Shaping an antibody against a Bacteriovoracales 8-oxo-dGTP diphosphatase

This site on the 8-oxo-dGTP diphosphatase from Bacteriovoracales sets hydrophobic and aromatic strand residues beside helices rich in charged side chains. An antibody Fv has to cover the nonpolar surface while finding partners for the polar groups it takes out of water. All structures and binding effects described here are computed, not measured.

Target sequence: MEISIVIPYRIEEDGIVLFGQKRQEDGPLDGKFEFPGGKIEDGESCEEAARREFLEEVGSELNKISLFTHLSFKYPDRSVFLYVYVTDYIESMNLIAQKISFENAQNEVEELNIPDANKTIIMRLVEHFLRESKYNE

Starting design: VH: QVQLVQSGAEVKKPGASVKVSCKASGYSFLYYNINWMRQAPGQGLEWMGWIDPLTGGTTYADKFQGRVTFTLDTSISTAYMELSRLRSDDTAVYYCARLPEDLPSPKSYWGQGTLVTVSS VL: DVVMTQSPLSLPVTLGQPASISCRSSQSVVRLDGYSLLHWYLQKPGQSPQLLIYLASRRASGVPDRFSGSGSGTDFTLKISRVEAEDVGVYYCMQDLRGLPTFGQGTKLEIK

Computed backbone of the complex, before any changes:
Amino acid sequence: MEISIVIPYRIEEDGIVLFGQKRQEDGPLDGKFEFPGGKIEDGESCEEAARREFLEEVGSELNKISLFTHLSFKYPDRSVFLYVYVTDYIESMNLIAQKISFENAQNEVEELNIPDANKTIIMRLVEHFLRESKYNE
Amino acid sequence: QVQLVQSGAEVKKPGASVKVSCKASGYSFLYYNINWMRQAPGQGLEWMGWIDPLTGGTTYADKFQGRVTFTLDTSISTAYMELSRLRSDDTAVYYCARLPEDLPSPKSYWGQGTLVTVSS
Amino acid sequence: DVVMTQSPLSLPVTLGQPASISCRSSQSVVRLDGYSLLHWYLQKPGQSPQLLIYLASRRASGVPDRFSGSGSGTDFTLKISRVEAEDVGVYYCMQDLRGLPTFGQGTKLEIK
């Protein structure tokens, strides 16, 4: 199963702010923080899926997006492949902010009530931007 | 400063098992897969599988399915590979590694390797 | 499994001369985002492998610009514009499409 998501973000001196939505579904994940995205349809590129799902769920068209990472998850009955795009947050997106500090990121992420895949994505983003900060000084 | 440090060389008899450790430091252990590879003397690299430290999920290469087991001790940031029913053609250097997973600047970090010699 | 085939398997090169290594996959290694998931490693004598090229053509951090990668889909090439003594070792291509890595047989580069 192939999935695309888009993570709008903002860098602050002491952390990263990630933007998403409250999940709305019948089931145990209802109300949890999640990033806009969904299944890639037949004949569709992963970027096209990312843009389509973002427009459908958020109501905004995306300008520039960049592929940050690709993740695979192995479940007993299937493999899931996740294409993670990032973009600068703009206020017209009107999304819910989730700040993660660089200093305490691991504890903060561990305590979030979110799927394991999102914990991995967030931690990888934090470490990436922390390293970029060191190199750009 | 990312390091993967493996346990020392081992000599085993056919039919035995071996367990190789891989201690990680310098990064957030739970959020990056640990891959295992081996390299027989004078031969090329062969992927054995990976483990996800956050979920405990594993994928094994078909050749090793049923003979290899990956485990973790997350309290000491350590991964383990156990290979059972050893035969002489399992003689190889075994590596743990982080393979390129993230973009835009993927990194690859390898342990120093562990020689396992299987001889009667 | 995706089979990776390298040629040549042995590559004696005169110092300062160019070198070229071919890698062919048994099936396309193009991911849904259009990238070819083909990477090149160098294993110097007595060392662990180190990443040289990722996504077919991008140099890893700290890799000299005399190394270049090209190709897409199933046919890939690593080039060294001017071989130096420190380039001696075994070169491997690796694909990791769908999280299932496979390596080529290796190409041993030696100074003749």
């Amino acid at each position: 199963m192939e999935i695309s998501i888009v993570i709008p973000y903002r860098i602050e001196e002491d952390g990263i702010v990630l933007f998403g939505q409250k999940r709305q579904e019948d089931g145990p994940l209802d109300g949890k923080f999640e990033f806009p995205g969904g299944k890639i349809e037949d004949g569709e590129s992963c970027e096209e899926a990312a843009r389509r799902e973002f427009l459908e769920e958020v109501g905004s068209e995306l300008n520039k997006i960049s592929l940050f990472t690709h993740l695979s998850f192995k479940y007993p009955d299937r493999s899931v492949f996740l294409y993670v795009y990032v973009t600068d947050y703009i206020e017209s997106m009107n999304l819910i902010a989730q700040k993660i500090s660089f200093e305490n990121a691991q504890n903060e992420v561990e305590e979030l009530n979110i799927p394991d895949a999102n914990k991995t994505i967030i931690m990888r983003l934090v470490e990436h931007f922390l390293r970029e900060s060191k190199y750009n000084e | 400063q990312v390091q993967l440090v493996q346990s020392g060389a081992e000599v085993k008899k056919p039919g035995a098992s071996v367990k190789v450790s891989c201690k990680a430091s310098g990064y957030s252990f739970l959020y990056y897969n640990i891959n295992w590879m081996r390299q027989a003397p004078g031969q090329g690299l062969e992927w054995m599988g990976w483990i996800d430290p956050l979920t405990g999920g594993t994928t094994y290469a078909d050749k090793f399915q049923g003979r290899v087991t990956f485990t973790l001790d997350t309290s000491i940031s350590t991964a383990y590979m156990e290979l059972s029913r050893l035969r002489s053609d399992d003689t190889a250097v075994y590596y743990c590694a982080r393979l390129p997973e993230d973009l835009p600047s993927p990194k690859s970090y390898w342990g120093q390797g562990t020689l396992v010699t299987v001889s009667s | 499994d995706v089979v990776m085939t390298q040629s040549p398997l042995s590559l004696p090169v005169t110092l300062g001369q160019p070198a070229s290594i071919s890698c062919r996959s048994s099936q396309s290694v193009v991911r849904l985002d259009g990238y070819s998931l083909l990477h090149w490693y160098l294993q110097k004598p007595g060392q662990s492998p180190q990443l040289l090229i990722y996504l077919a053509s991008r140099r890893a951090s700290g890799v000299p610009d005399r190394f270049s990668g090209s190709g897409s889909g199933t046919d890939f090439t690593l080039k060294i514009s001017r071989v130096e003594a420190e380039d001696v070792g075994v070169y491997y291509c690796m694909q990791d499409l769908r999280g299932l890595p496979t390596f080529g047989q290796g190409t041993k580069l030696e100074i003749k």

Binder residues are labelled heavy or light, and unlabelled residues belong to the target. Numbering is sequential along each chain and follows no antibody scheme.

1. The first variant combines heavy Y31N, heavy Y32N and light R98F. In CDR-H1, heavy Y31 rests against K119, T120 and M123, while heavy Y32 contacts R124 and hydrogen-bonds to E127. Light R98 forms a salt bridge with E2 and touches F81. At first look, the prediction is that these changes hurt binding badly, so the start remains the running best. No reliable pose emerges. Losing the aromatic packing or the charge pair could be responsible.

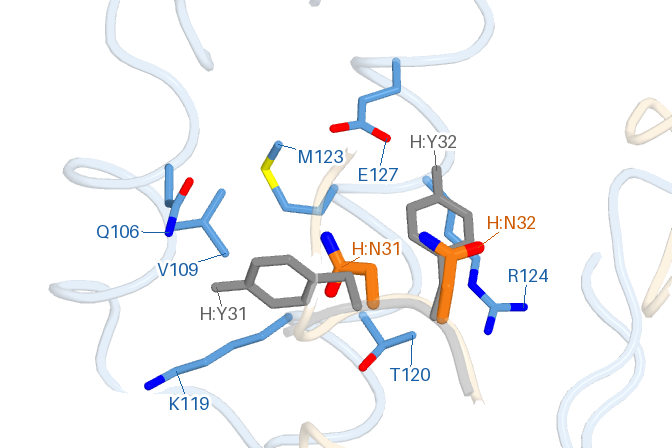
Heavy Y31N and Y32N laid onto the earlier pose, with old side chains gray, new ones orange, and target residues including K119, M123, R124 and E127 blue. These views use one predicted model apiece and draw its polar contacts as dashes; the text goes by what most predictions agree on, which may be fewer bonds.

2. Heavy G57D adds a side chain at a CDR-H2 position with no stable target contact. In the model, this change favors binding, and it is carried forward. The aspartate lies against K74. A negative charge near that lysine plausibly helps, although no salt bridge appears.

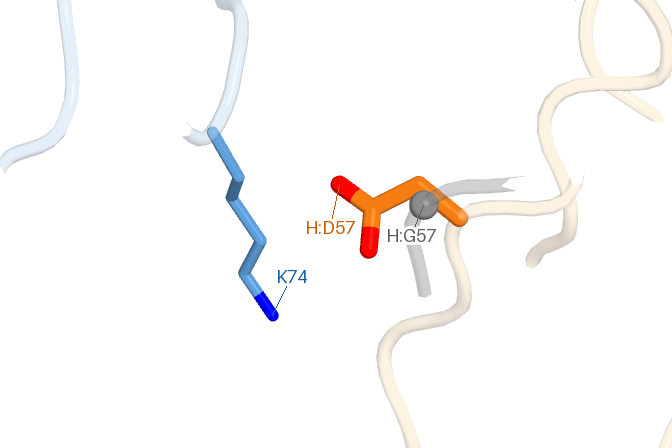
Heavy G57D beside target K74.

3. This variant joins heavy Y31D, heavy P104M and light L32R. Heavy Y31 contacts Q106, K119, T120 and M123, heavy P104 meets F68 and H128, and light L32 meets E2 and Y83. Compared with the running best, the set is predicted to reduce affinity greatly, and it is dropped. The binder shifts, bringing heavy D31 to L71, heavy M104 to E110 and K119, and light R32 to F102 and the backbones of E13 and Y135. Hydrogen bonds from heavy S28 and heavy Y32 to E127 disappear. The replaced residues probably help hold the original pose, but their effects cannot be separated.

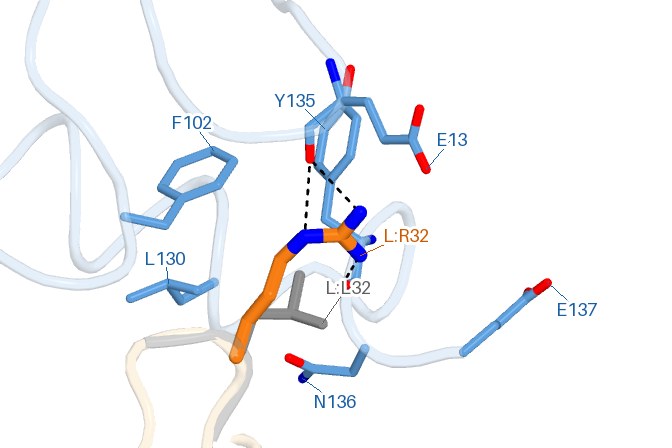
Light L32R near target E13, F102 and Y135, with the old binder laid onto the new pose.

4. Light R31K exchanges one positive side chain for another in CDR-L1, where the arginine lies against H70 and Y83. Computed binding increases, and the change is kept. The lysine forms a salt bridge with E2 as the pose shifts. Heavy L103 gains contact with L67 and a backbone hydrogen bond with F68, heavy E101 replaces heavy D102 in bonding to T69, and light L32 leaves E2. The gain may reflect both the charge pair and the reseated CDR-H3.

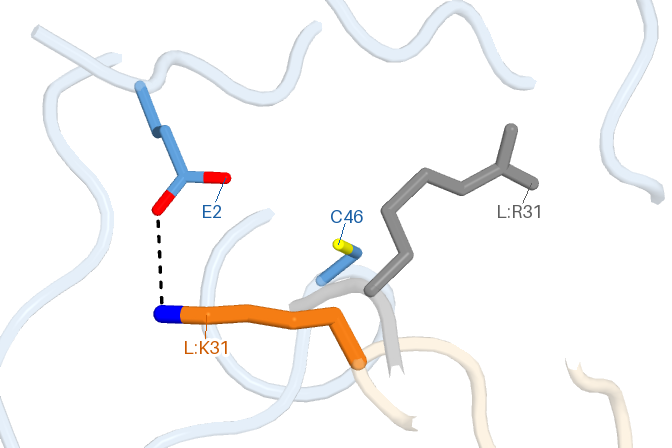
Light R31K near target E2 and C46, with the old binder laid onto the new pose.

5. Heavy E101D, heavy D102T and light R98Q come together. Heavy E101 forms a salt bridge with R124, heavy D102 only grazes F68, T69 and R124, and light R98 pairs with E2. On a quick reading of the prediction, the set seems to help binding, and all three changes are kept. Those salt bridges go, but heavy D101 retains the backbone hydrogen bond to T69, light Q98 stays against F81, and heavy T102 settles onto F68. Better packing with less buried charge may explain the gain, though no single change can be credited.

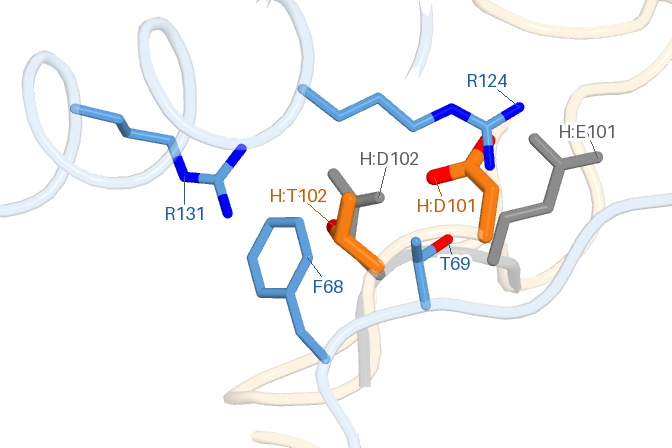
Heavy E101D and D102T with target F68, T69, R124 and R131.

6. Heavy L30K replaces a CDR-H1 leucine that just brushes Q106. This change has a neutral influence on modelled binding and is not kept. The lysine forms a salt bridge with E110, and heavy W50 gains contact with S72. An exposed charge pair may only repay the cost of displacing water.

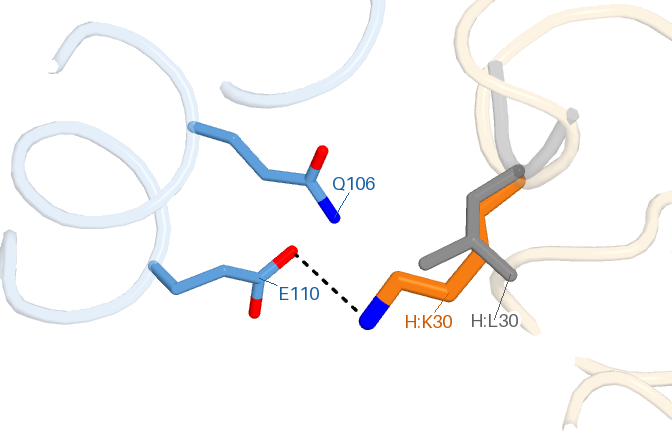
Heavy L30K with target Q106 and E110.

7. Heavy S105G removes a CDR-H3 side chain that makes no lasting target contact. It is predicted to preserve the affinity of the running best, which stays unchanged. Glycine makes no stable contact either, suggesting that this position contributes little.

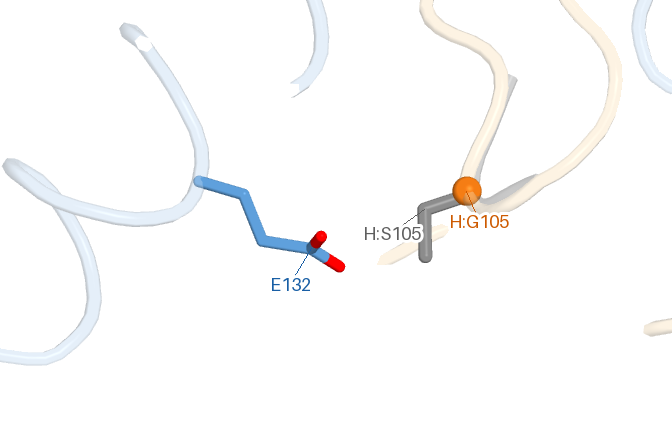
Heavy S105G with target E132.

8. Heavy T102N puts an amide in place of the threonine resting on F68. Expected binding decreases, so threonine stays. The asparagine still meets F68, reaches R124 and hydrogen-bonds to T69, while heavy Y31 gains K119. These contacts do not explain the loss, though stripping water from the amide may cost more than its hydrogen bond returns.

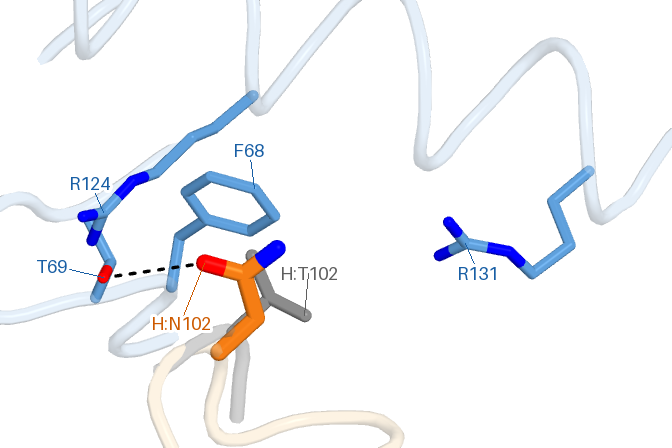
Heavy T102N among target F68, T69, R124 and R131.

9. Heavy T55V swaps a hydroxyl for a methyl where CDR-H2 touches D116. At a glance, the change seems binding-neutral in the model, and it is left out. The similarly shaped valine also touches D116, so the hydroxyl appears dispensable.

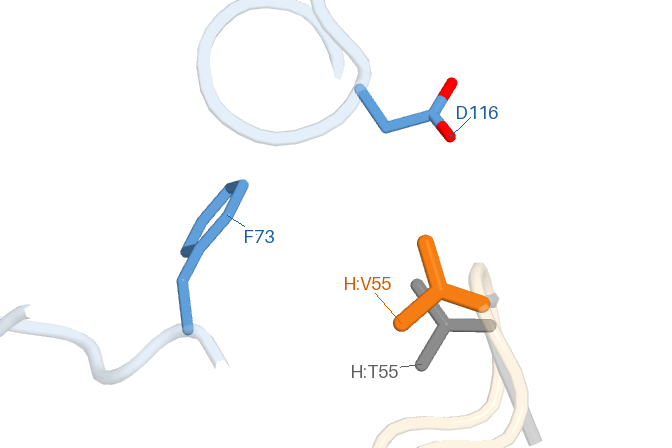
Heavy T55V with target F73 and D116.

10. This variant carries heavy Y27H, light K31N and light D33N. Heavy Y27 grazes E127, light K31 pairs with E2 and bonds backbone to backbone with C46, and light D33 hydrogen-bonds to S45 near the like charges of E47 and E48. Together, these changes in the binding loops strongly disfavor predicted binding and are discarded. Heavy H27 lies against E127, but light N31 loses stable contact and light N33 only brushes the target. Light L37 also leaves H70. Loosening CDR-L1 probably outweighs any relief of charge repulsion.

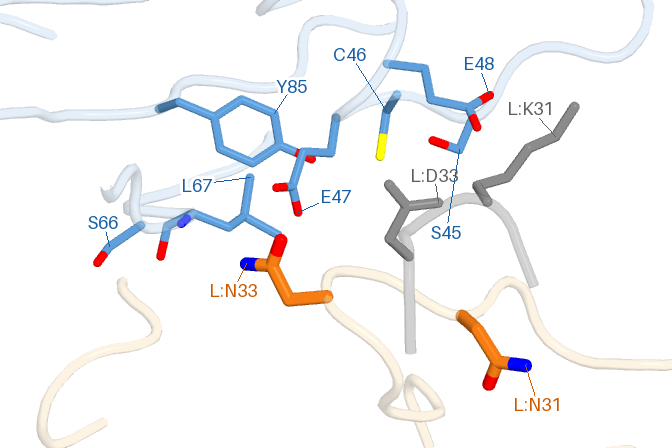
Light D33N and K31N with target S45, C46, E47, E48, L67 and Y85.

11. Heavy P104N replaces the CDR-H3 proline that contacts F68 and H128. Affinity is predicted to stay about level with the running best, which keeps its proline. The asparagine holds F68 and hydrogen-bonds to H128, while heavy L103 loses its packing against F68. The gain and loss may cancel.

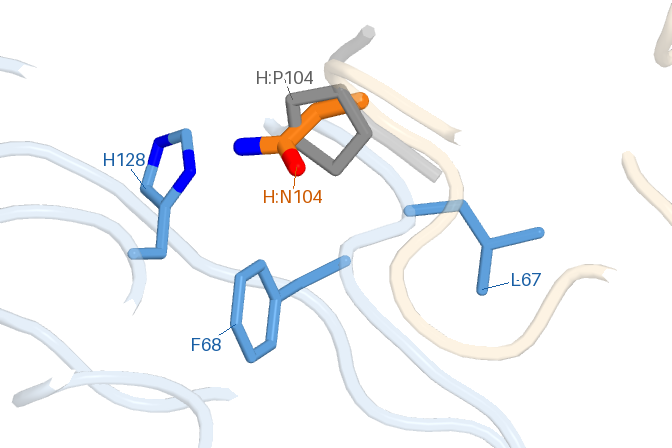
Heavy P104N with target L67, F68 and H128.

12. Heavy D52N, heavy T102Y and light K31H are combined. Heavy D52 has no persistent contact, heavy T102 sits on F68, and light K31 pairs with E2. Computed binding falls, and the running best stands. Heavy N52 grazes F73, and light H31 hydrogen-bonds to E2 and Y83 without a salt bridge. Heavy Y102 spreads across L67 to H70 and takes over the F68 backbone bond from heavy L103, which also leaves L67. The lost charge pair or the rearranged CDR-H3 could account for the decline.

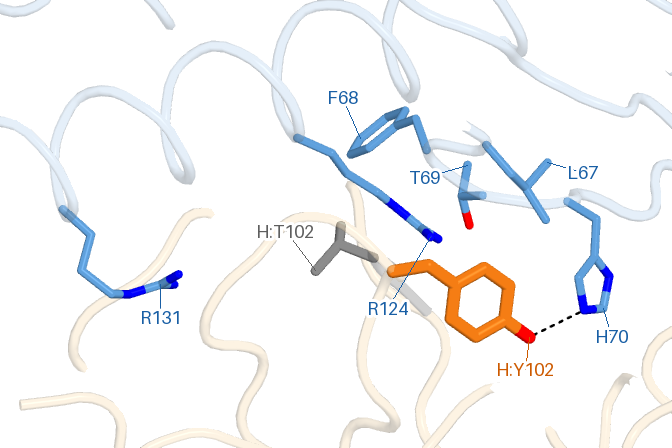
Heavy T102Y with target L67, F68, T69 and H70.

13. Light K31R restores the starting arginine in place of the lysine that engages E2 and C46. A quick look at the prediction suggests that this hurts binding severely, so lysine stays. The arginine lies against Y83, giving up the salt bridge and backbone bond. Other contacts appear, but heavy P104 leaves F68 and light L37 leaves H70. Positive charge alone seems insufficient. The effect may be larger than in variant 4 because light R98 is no longer there to pair with E2.

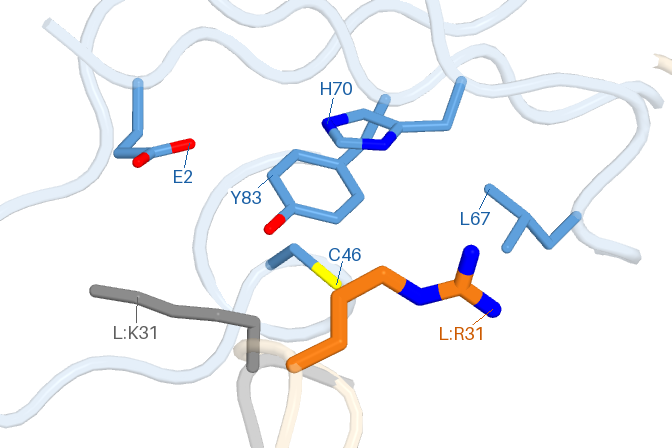
Light K31R with target E2, C46, H70 and Y83.

14. Heavy Y31W enlarges a ring that hydrogen-bonds to Q106 and contacts T120 and M123. This CDR-H1 change has a neutral influence on predicted binding, and tyrosine is retained. Tryptophan covers Q106, K119 and M123 and keeps the backbone hydrogen bond to R124, though the bond to Q106 goes. Either large aromatic residue appears to suit this helical surface.

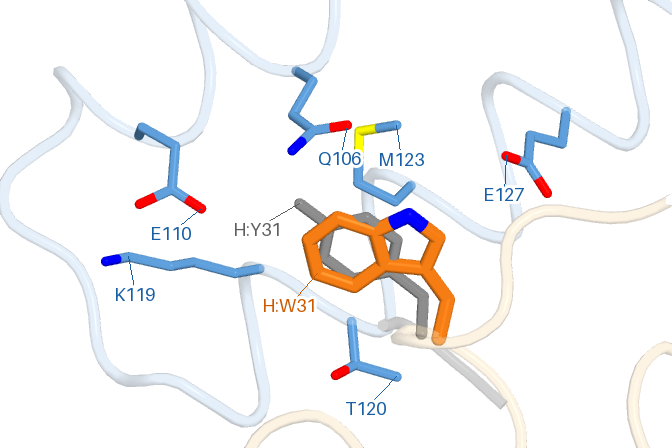
Heavy Y31W with target Q106, K119, T120 and M123.

The overall best is variant 5, carrying heavy G57D, heavy E101D, heavy D102T, light R31K and light R98Q. It is predicted to bind far better than the start, with a confidently modelled interface.

Final design: VH: QVQLVQSGAEVKKPGASVKVSCKASGYSFLYYNINWMRQAPGQGLEWMGWIDPLTGDTTYADKFQGRVTFTLDTSISTAYMELSRLRSDDTAVYYCARLPDTLPSPKSYWGQGTLVTVSS VL: DVVMTQSPLSLPVTLGQPASISCRSSQSVVKLDGYSLLHWYLQKPGQSPQLLIYLASRRASGVPDRFSGSGSGTDFTLKISRVEAEDVGVYYCMQDLQGLPTFGQGTKLEIK

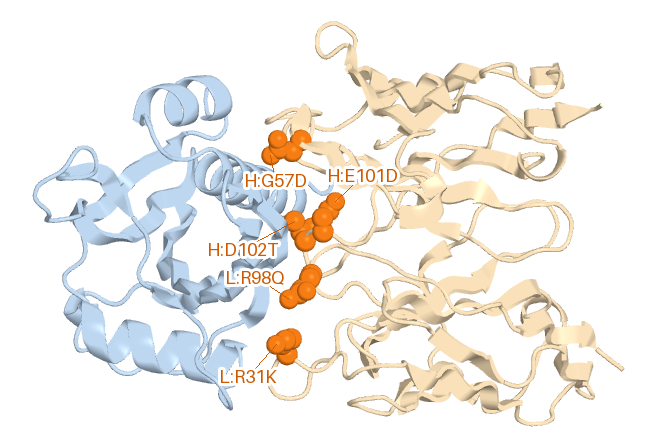
The final complex, with the target pale blue, the binder pale orange, and side chains that differ from the start as orange spheres.

Against this target, the predictions most clearly favor lysine at light 31, paired with E2, with light L32 nearby against C46 and Y83. In CDR-H3, they favor compact threonine at heavy 102 against F68, alongside heavy L103 bonding to that strand's backbone. On the helices, they support a large aromatic at heavy 31, with heavy S28 and heavy Y32 engaging E127. Aspartate at heavy 57 is also favored, although in the final model it is heavy T58 and heavy T59 that bond to K74.

The predictions argue against arginine at light 31 and asparagine at heavy 102. Less certainly, since the changes came in groups, they warn against stripping the aromatics from heavy 31 and 32 or disturbing light 31 to 33. Heavy 30, 55, 104 and 105 tolerate the changes tried without benefit, and an added salt bridge or hydrogen bond does not by itself ensure better predicted binding.